Biochemist: A loop tryptophan marks this site on Paim-1, an alpha-amylase inhibitor from Streptomyces olivaceoviridis. The binder is a nanobody, numbered sequentially along its chain rather than by an antibody scheme.

The target sequence is: ASEPAPACVVMYESWRYTTAANNCADTVSVSVAYQDGATGPCATLPPGAVTTVGEGYLGEHGHPDHLALCPSS

The starting nanobody is: QVQLVESGGGLVQAGGSLRLSCAASGFTDDNFAMAWFRRAPGKEREFVAYILWAVGFSEYTDSVKGRFTISRDHAKNTVSLQMNSLRPEDTAVYYCAKDDKERPEEPPYWGQGTRVTVSA

Predicted structure:
């Protein structure tokens, strides 16, 4: 499903990398949804994790729009 | 207005270390990234390292992983690049850069550059 991620999962955008920080108490799985409709791969983040989830805004798909929940693989 | 001033470049023997610093001013929030890029003679500018200002999350190009460390100092408004185990191929002008989310289609802010020369 493409349900938005909880607000405690914070997205940081930059020119080269889009990063997600999981400030929630639970593990979450998220993917980045870009403004052009593209989505990045699903990443599973334990509580407190910070990781790159996709290209930044100078990448192929432009600006990210939000993080969405995704099934873990 | 954002101003970026690099320092710390110089001449060093292979295997040596240098620490570059970038003094940043003209910003009021913490939701941005800073990075180091470098340009070797006759080559295009290439990405070296990046750091998220707020949380300190960092990424590096493969050729420098394990040798370079990017860091930031909120109190001094500086970003630093600690370069260890330097190689002649690290010779370049190193540039500090900052993103500008208000103008995403324009080039990021850049400093003037600081020259690093690594002799064999």
């Amino acid at each position: 499903a493409s349900e938005p991620a909880p607000a405690c999962v914070v997205m940081y955008e930059s020119w080269r990398y889009t990063t997600a920080a999981n400030n929630c108490a639970d593990t979450v799985s998220v993917s980045v949804a870009y403004q052009d409709g593209a989505t990045g791969p699903c990443a599973t983040l334990p509580p407190g994790a910070v990781t790159t989830v996709g290209e930044g805004y100078l990448g192929e798909h432009g600006h990210p729009d939000h993080l969405a929940l995704c099934p873990s693989s | 207005q954002v101003q970026l001033v690099e320092s710390g470049g110089g001449l060093v023997q292979a295997g040596g270390s240098l620490r570059l610093s970038c003094a940043a001013s003209g910003f009021t929030d913490d939701n941005f990234a800073m990075a180091w890029f470098r340009r070797a003679p006759g080559k295009e500018r290439e990405f070296v390292a990046y750091i998220l200002w707020a949380v300190g999350f960092s990424e590096y190009t493969d050729s420098v992983k394990g040798r370079f460390t990017i860091s930031r100092d909120h109190a001094k408004n500086t970003v630093s690049l600690q370069m260890n185990s330097l190689r002649p191929e690290d010779t370049a002008v190193y540039y500090c850069a900052k993103d500008d989310k208000e103008r995403p289609e324009e080039p990021p802010y850049w400093g003037q550059g600081t020259r690093v020369t690594v002799s064999a």

How do they meet?

Structural biologist: That tryptophan, target Trp15, lies against binder Ala35, Phe37 and Asp99. CDR2 covers target strand residues including Tyr12, Tyr17 and Thr19, while CDR3 reaches target Glu13, Tyr57 and His63. All structures and binding changes here are computed, and none is confirmed experimentally.

Biochemist: Each trial is compared with the baseline, the best design so far. What does A33V do?

Structural biologist: It is predicted to be neutral. Ala33 in CDR1 only grazes target Ser14 and Trp15, and the valine variant has no reliable pose to interpret.

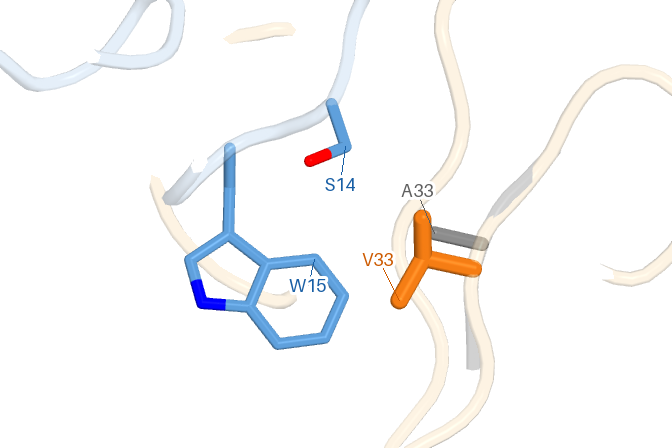
A33V near target Ser14 and Trp15, with the old side chain gray, the new one orange and target residues blue. The close-ups each come from a single predicted structure, whose polar contacts are dashed; only those that persist from model to model count as bonds in the text.

Biochemist: And N31R, also in CDR1?

Structural biologist: Predicted affinity holds steady. Arginine rests on target Tyr12, which asparagine hardly reaches. CDR3 also gains backbone hydrogen bonds to target Tyr57, but CDR2 loses contacts with target Tyr17 and Thr19, perhaps cancelling the gain.

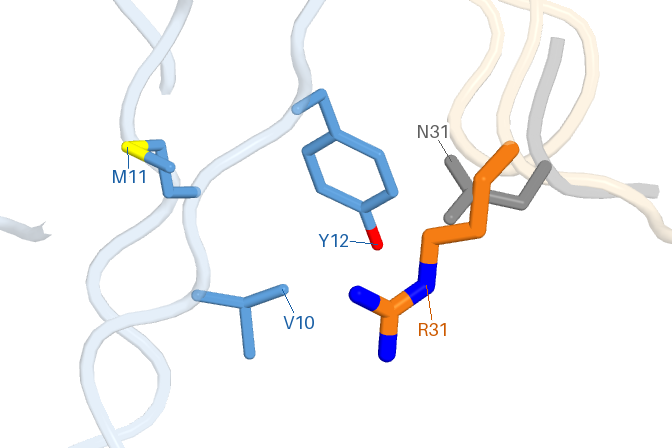
N31R with target Val10, Met11 and Tyr12.

Biochemist: What about F57V in CDR2?

Structural biologist: The prediction is neutral. Phenylalanine spans target Thr19, Val50 and Thr51, whereas the smaller valine reaches only Val50. Binder Val55 now also touches that residue, which may compensate.

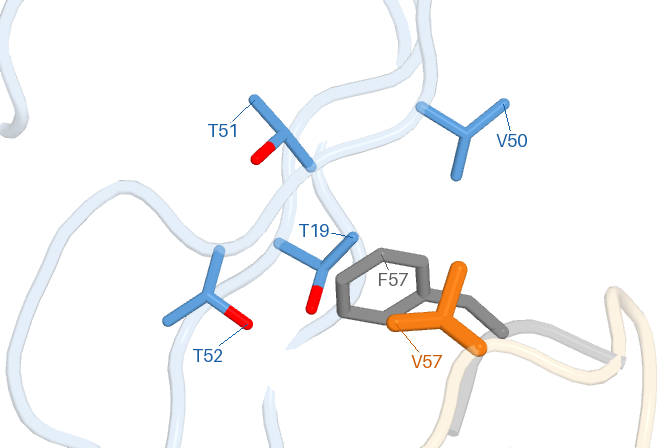
F57V with target Thr19, Val50, Thr51 and Thr52.

Biochemist: How does Y50N fare?

Structural biologist: Predicted affinity is about the same. This CDR2 position keeps its contact with target Tyr17 but loses its hydrogen bond to target Thr19, so that bond seems dispensable here.

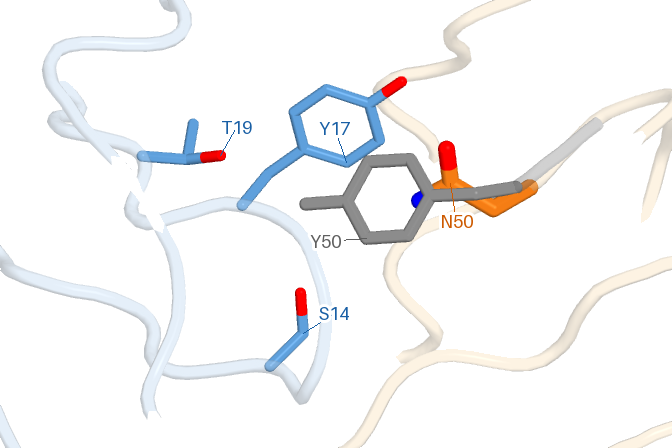
Y50N with target Ser14, Tyr17 and Thr19.

Biochemist: And K98W in CDR3?

Structural biologist: It is predicted to be neutral. Lysine makes no consistent target contact, and tryptophan merely brushes target Trp15. Binder Ala97 gains contact with that ring, while binder Pro104 loses target Tyr57 and His63.

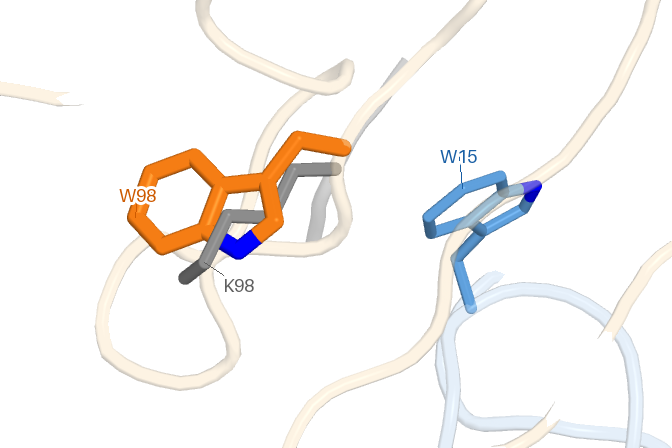
K98W beside target Trp15.

Biochemist: What happens with D99H?

Structural biologist: Predicted affinity hardly moves. The CDR3 aspartate lies against target Trp15, but the histidine variant cannot be placed with confidence, so contacts offer no explanation.

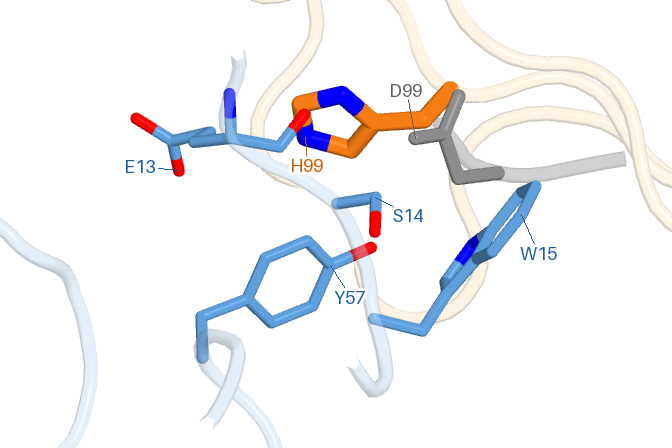
D99H with target Glu13, Ser14, Trp15 and Tyr57.

Biochemist: And K101A, further along that loop?

Structural biologist: This replacement is predicted to be neutral. Lysine lies along target Glu13 and hydrogen-bonds to its backbone. Alanine's methyl group cannot make that bond, but it still touches Glu13 and adds target Tyr57, possibly an even trade.

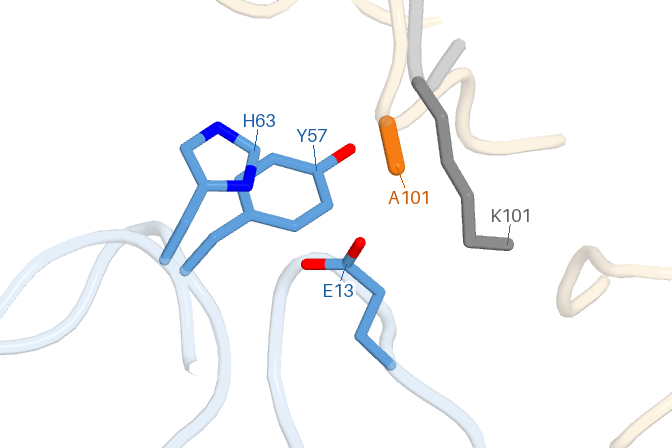
K101A with target Glu13, Tyr57 and His63.

Biochemist: What does F57M give?

Structural biologist: No real change in predicted affinity, so the starting design remains the baseline. Flexible, hydrophobic methionine keeps target Thr19 and Val50 while losing Thr51, apparently an adequate substitute for the ring.

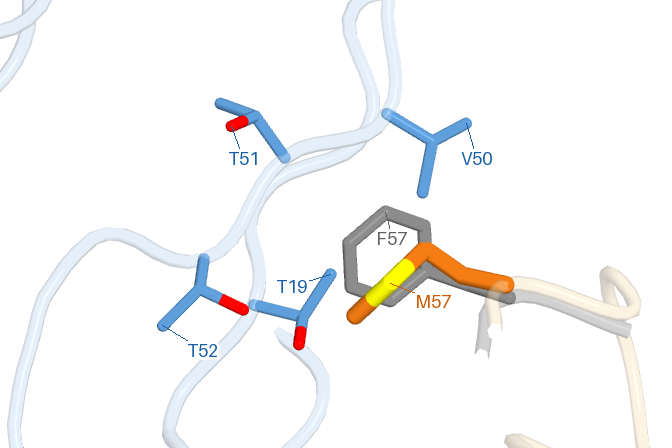
F57M with target Thr19, Val50, Thr51 and Thr52.

Biochemist: What about P104G in CDR3?

Structural biologist: Predicted affinity rises sharply, and this becomes the baseline. Proline sits against target Tyr57 and His63, whereas glycine only skims them and target Leu58. Meanwhile binder Tyr50 gains contact with target Ser14 and Trp15, and binder Lys101 with target Tyr57. Proline restricts the backbone and glycine frees it, so my inference is that the loop relaxes and lets other residues settle better.

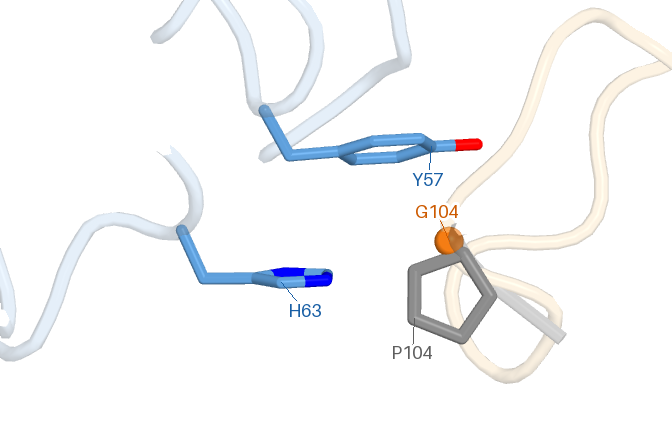
P104G with target Tyr57 and His63.

Biochemist: And its neighbour, E105M?

Structural biologist: It is predicted to be neutral. Both residues hydrogen-bond to target Tyr57 through their own backbone, which may be why the side chain matters little.

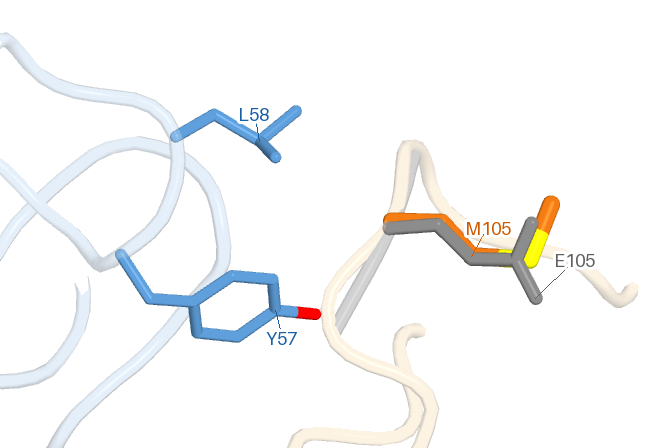
E105M with target Tyr57 and Leu58.

Biochemist: How does A35W fare in CDR1?

Structural biologist: It is predicted to be strongly deleterious. Alanine's small methyl group sits directly against target Trp15. A bulky indole probably crowds out the target's ring, though the variant gives no trustworthy pose to confirm that.

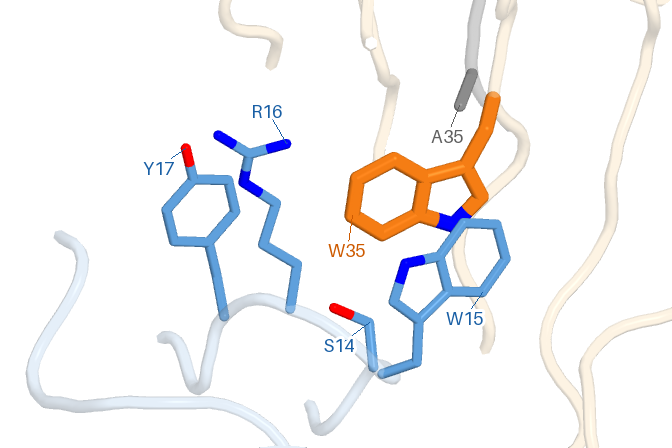
A35W with target Ser14, Trp15, Arg16 and Tyr17.

Biochemist: What does V55I do in CDR2?

Structural biologist: Predicted affinity rises slightly, and Ile55 joins Gly104 in the baseline. Both branched hydrophobic residues lean on target Tyr12. The extra carbon might improve the fit, but no new contact accounts for the gain.

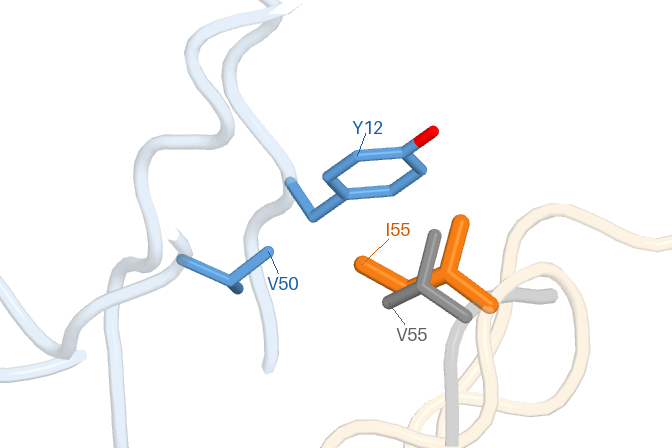
V55I with target Tyr12 and Val50.

Biochemist: And F57W?

Structural biologist: It is predicted to be slightly beneficial and is carried forward. Tryptophan preserves phenylalanine's contacts with target Thr19, Val50 and Thr51 and adds a hydrogen bond to target Thr52. Its ring NH offers a donor that phenylalanine lacks, a plausible source of the small gain.

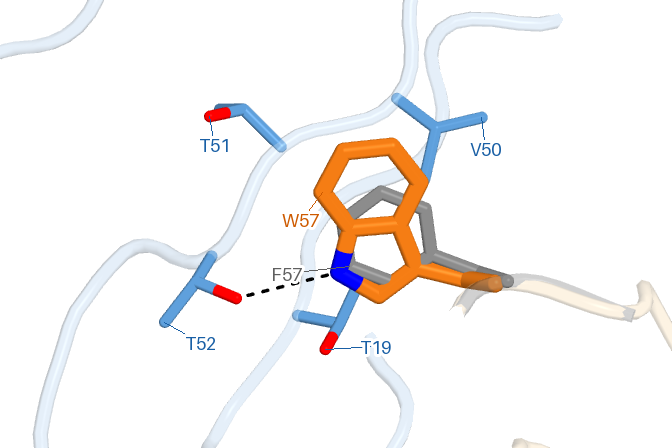
F57W with target Thr19, Val50, Thr51 and Thr52.

Biochemist: What happens with D99I?

Structural biologist: Predicted affinity falls steeply. In this baseline, binder Asp99 touches target Ser14 and Trp15 and hydrogen-bonds to the Trp15 backbone. Nonpolar isoleucine retains only the packing against Trp15. Binder Asp100 also loses its backbone bond to target Tyr57, and binder Glu102 approaches the like-charged target Glu13. Lost bonds and repulsion could both contribute.

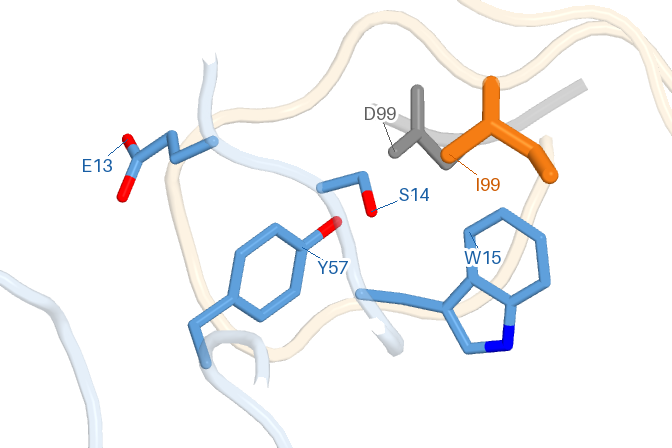
D99I with target Glu13, Ser14, Trp15 and Tyr57.

Biochemist: And E106V in CDR3?

Structural biologist: It is predicted to be deleterious. Either side chain contacts target Leu58, but binder Glu105 loses its backbone hydrogen bond to target Tyr57. Valine branches close to the backbone and may shift this stretch of the loop.

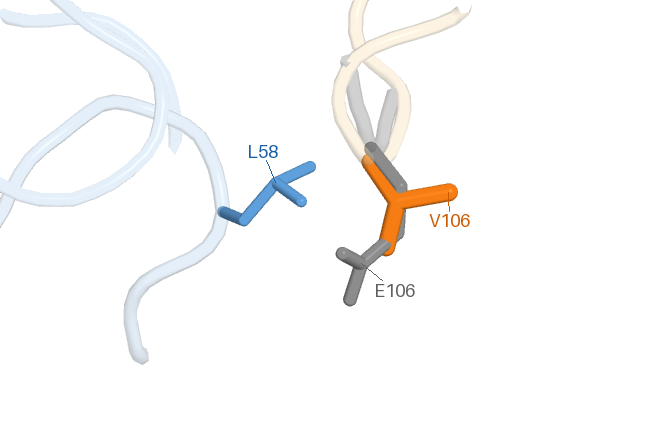
E106V beside target Leu58.

Biochemist: What about D99E?

Structural biologist: Predicted affinity falls by a large margin. Glutamate keeps aspartate's charge and contacts, and even adds a hydrogen bond to target Tyr57. Elsewhere, alongside some gains, binder Phe47 loses target Trp15, and binder Tyr50 switches its hydrogen bond from target Thr19 to Ser14. That switch also occurs in neutral trials, so the contacts explain this poorly. The longer chain may disturb the seating around Trp15.

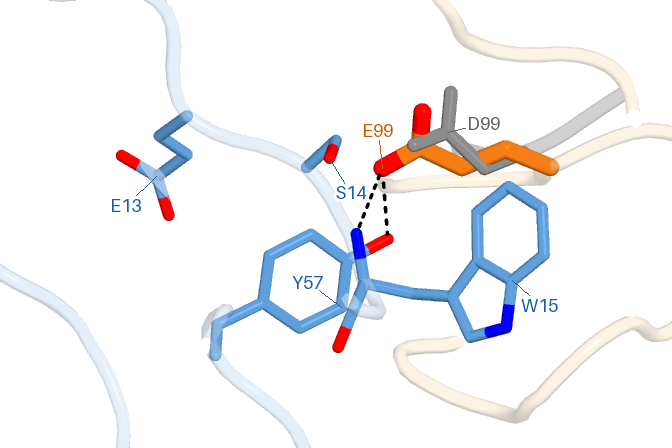
D99E with target Glu13, Ser14, Trp15 and Tyr57.

Biochemist: How does L52N fare in CDR2?

Structural biologist: The prediction is neutral. Leucine bridges target Tyr12 and Thr19, while polar asparagine keeps only Tyr12. Binder Tyr50 also loses its bond to Thr19, again suggesting some tolerance there.

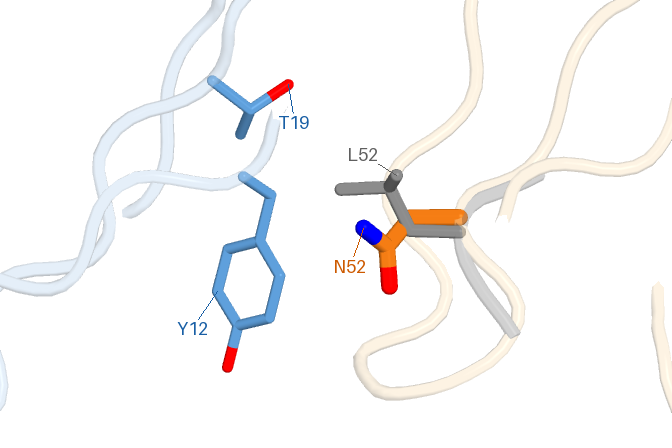
L52N with target Tyr12 and Thr19.

Biochemist: And W57H?

Structural biologist: Predicted affinity stays level, and the baseline keeps tryptophan. Histidine likewise covers target Thr19, Val50 and Thr51 and hydrogen-bonds to Thr52, so a smaller nitrogen-containing ring appears to do the same job.

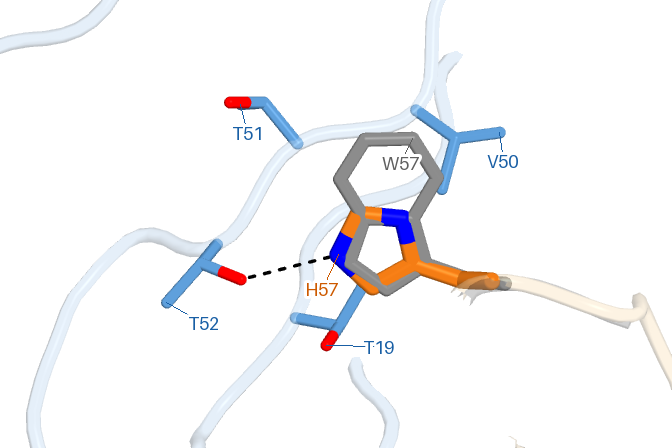
W57H with target Thr19, Val50, Thr51 and Thr52.

Biochemist: What does I55V do?

Structural biologist: It is predicted to be slightly beneficial, so valine returns to the baseline. Both residues contact target Tyr12, leaving the reversal unexplained. Nearby binder Trp57 may have changed the preference, or differences this small may be noise.

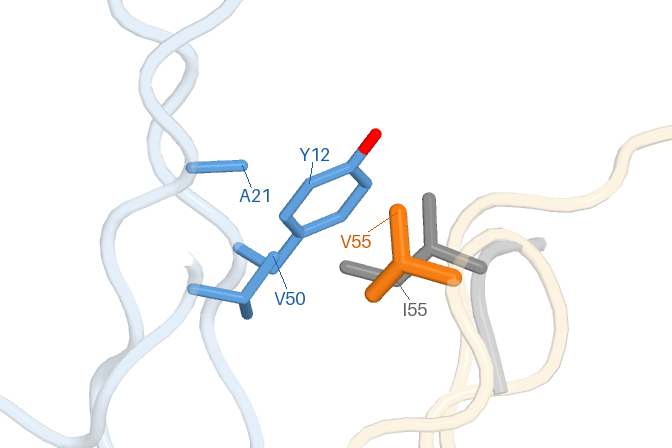
I55V with target Tyr12, Ala21 and Val50.

Biochemist: Which design is best overall?

Structural biologist: The one carrying F57W+P104G, with predicted affinity far above the start and a confidently modelled interface. The large step comes from P104G.

Its sequence is: QVQLVESGGGLVQAGGSLRLSCAASGFTDDNFAMAWFRRAPGKEREFVAYILWAVGWSEYTDSVKGRFTISRDHAKNTVSLQMNSLRPEDTAVYYCAKDDKERGEEPPYWGQGTRVTVSA

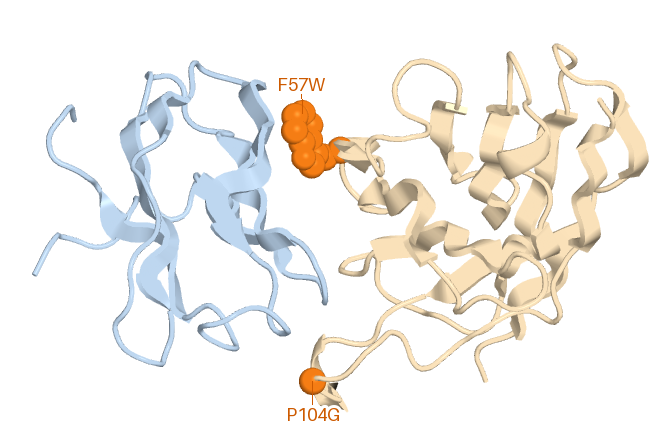
The whole final complex, with the target pale blue, the binder pale orange and the F57W+P104G positions as orange spheres.

Biochemist: So what does this target want from a binder?

Structural biologist: The predictions favor a snug, largely hydrophobic seat for target Trp15, formed by binder Ala35, Phe37, Phe47, Tyr50, Asp99 and Pro107. They favor small alanine over tryptophan at 35, and aspartate over isoleucine or glutamate at 99. Histidine at 99 appears neutral, but only in the starting design and with an uncertain pose.

Across the target's strands, the modelled requirements are looser. Valine or isoleucine at binder 55 suits target Tyr12. Binder 57 accepts several hydrophobic residues, with a slight preference for a ring that can hydrogen-bond to target Thr52.

Beside target Tyr57 and Leu58, the predictions favor glycine at binder 104 and glutamate at 106, with the backbones of binder Asp100 and Glu105 bonding to that tyrosine. They argue against proline at 104, valine at 106 and assuming that an extra contact, or a larger side chain near target Trp15, will improve the fit.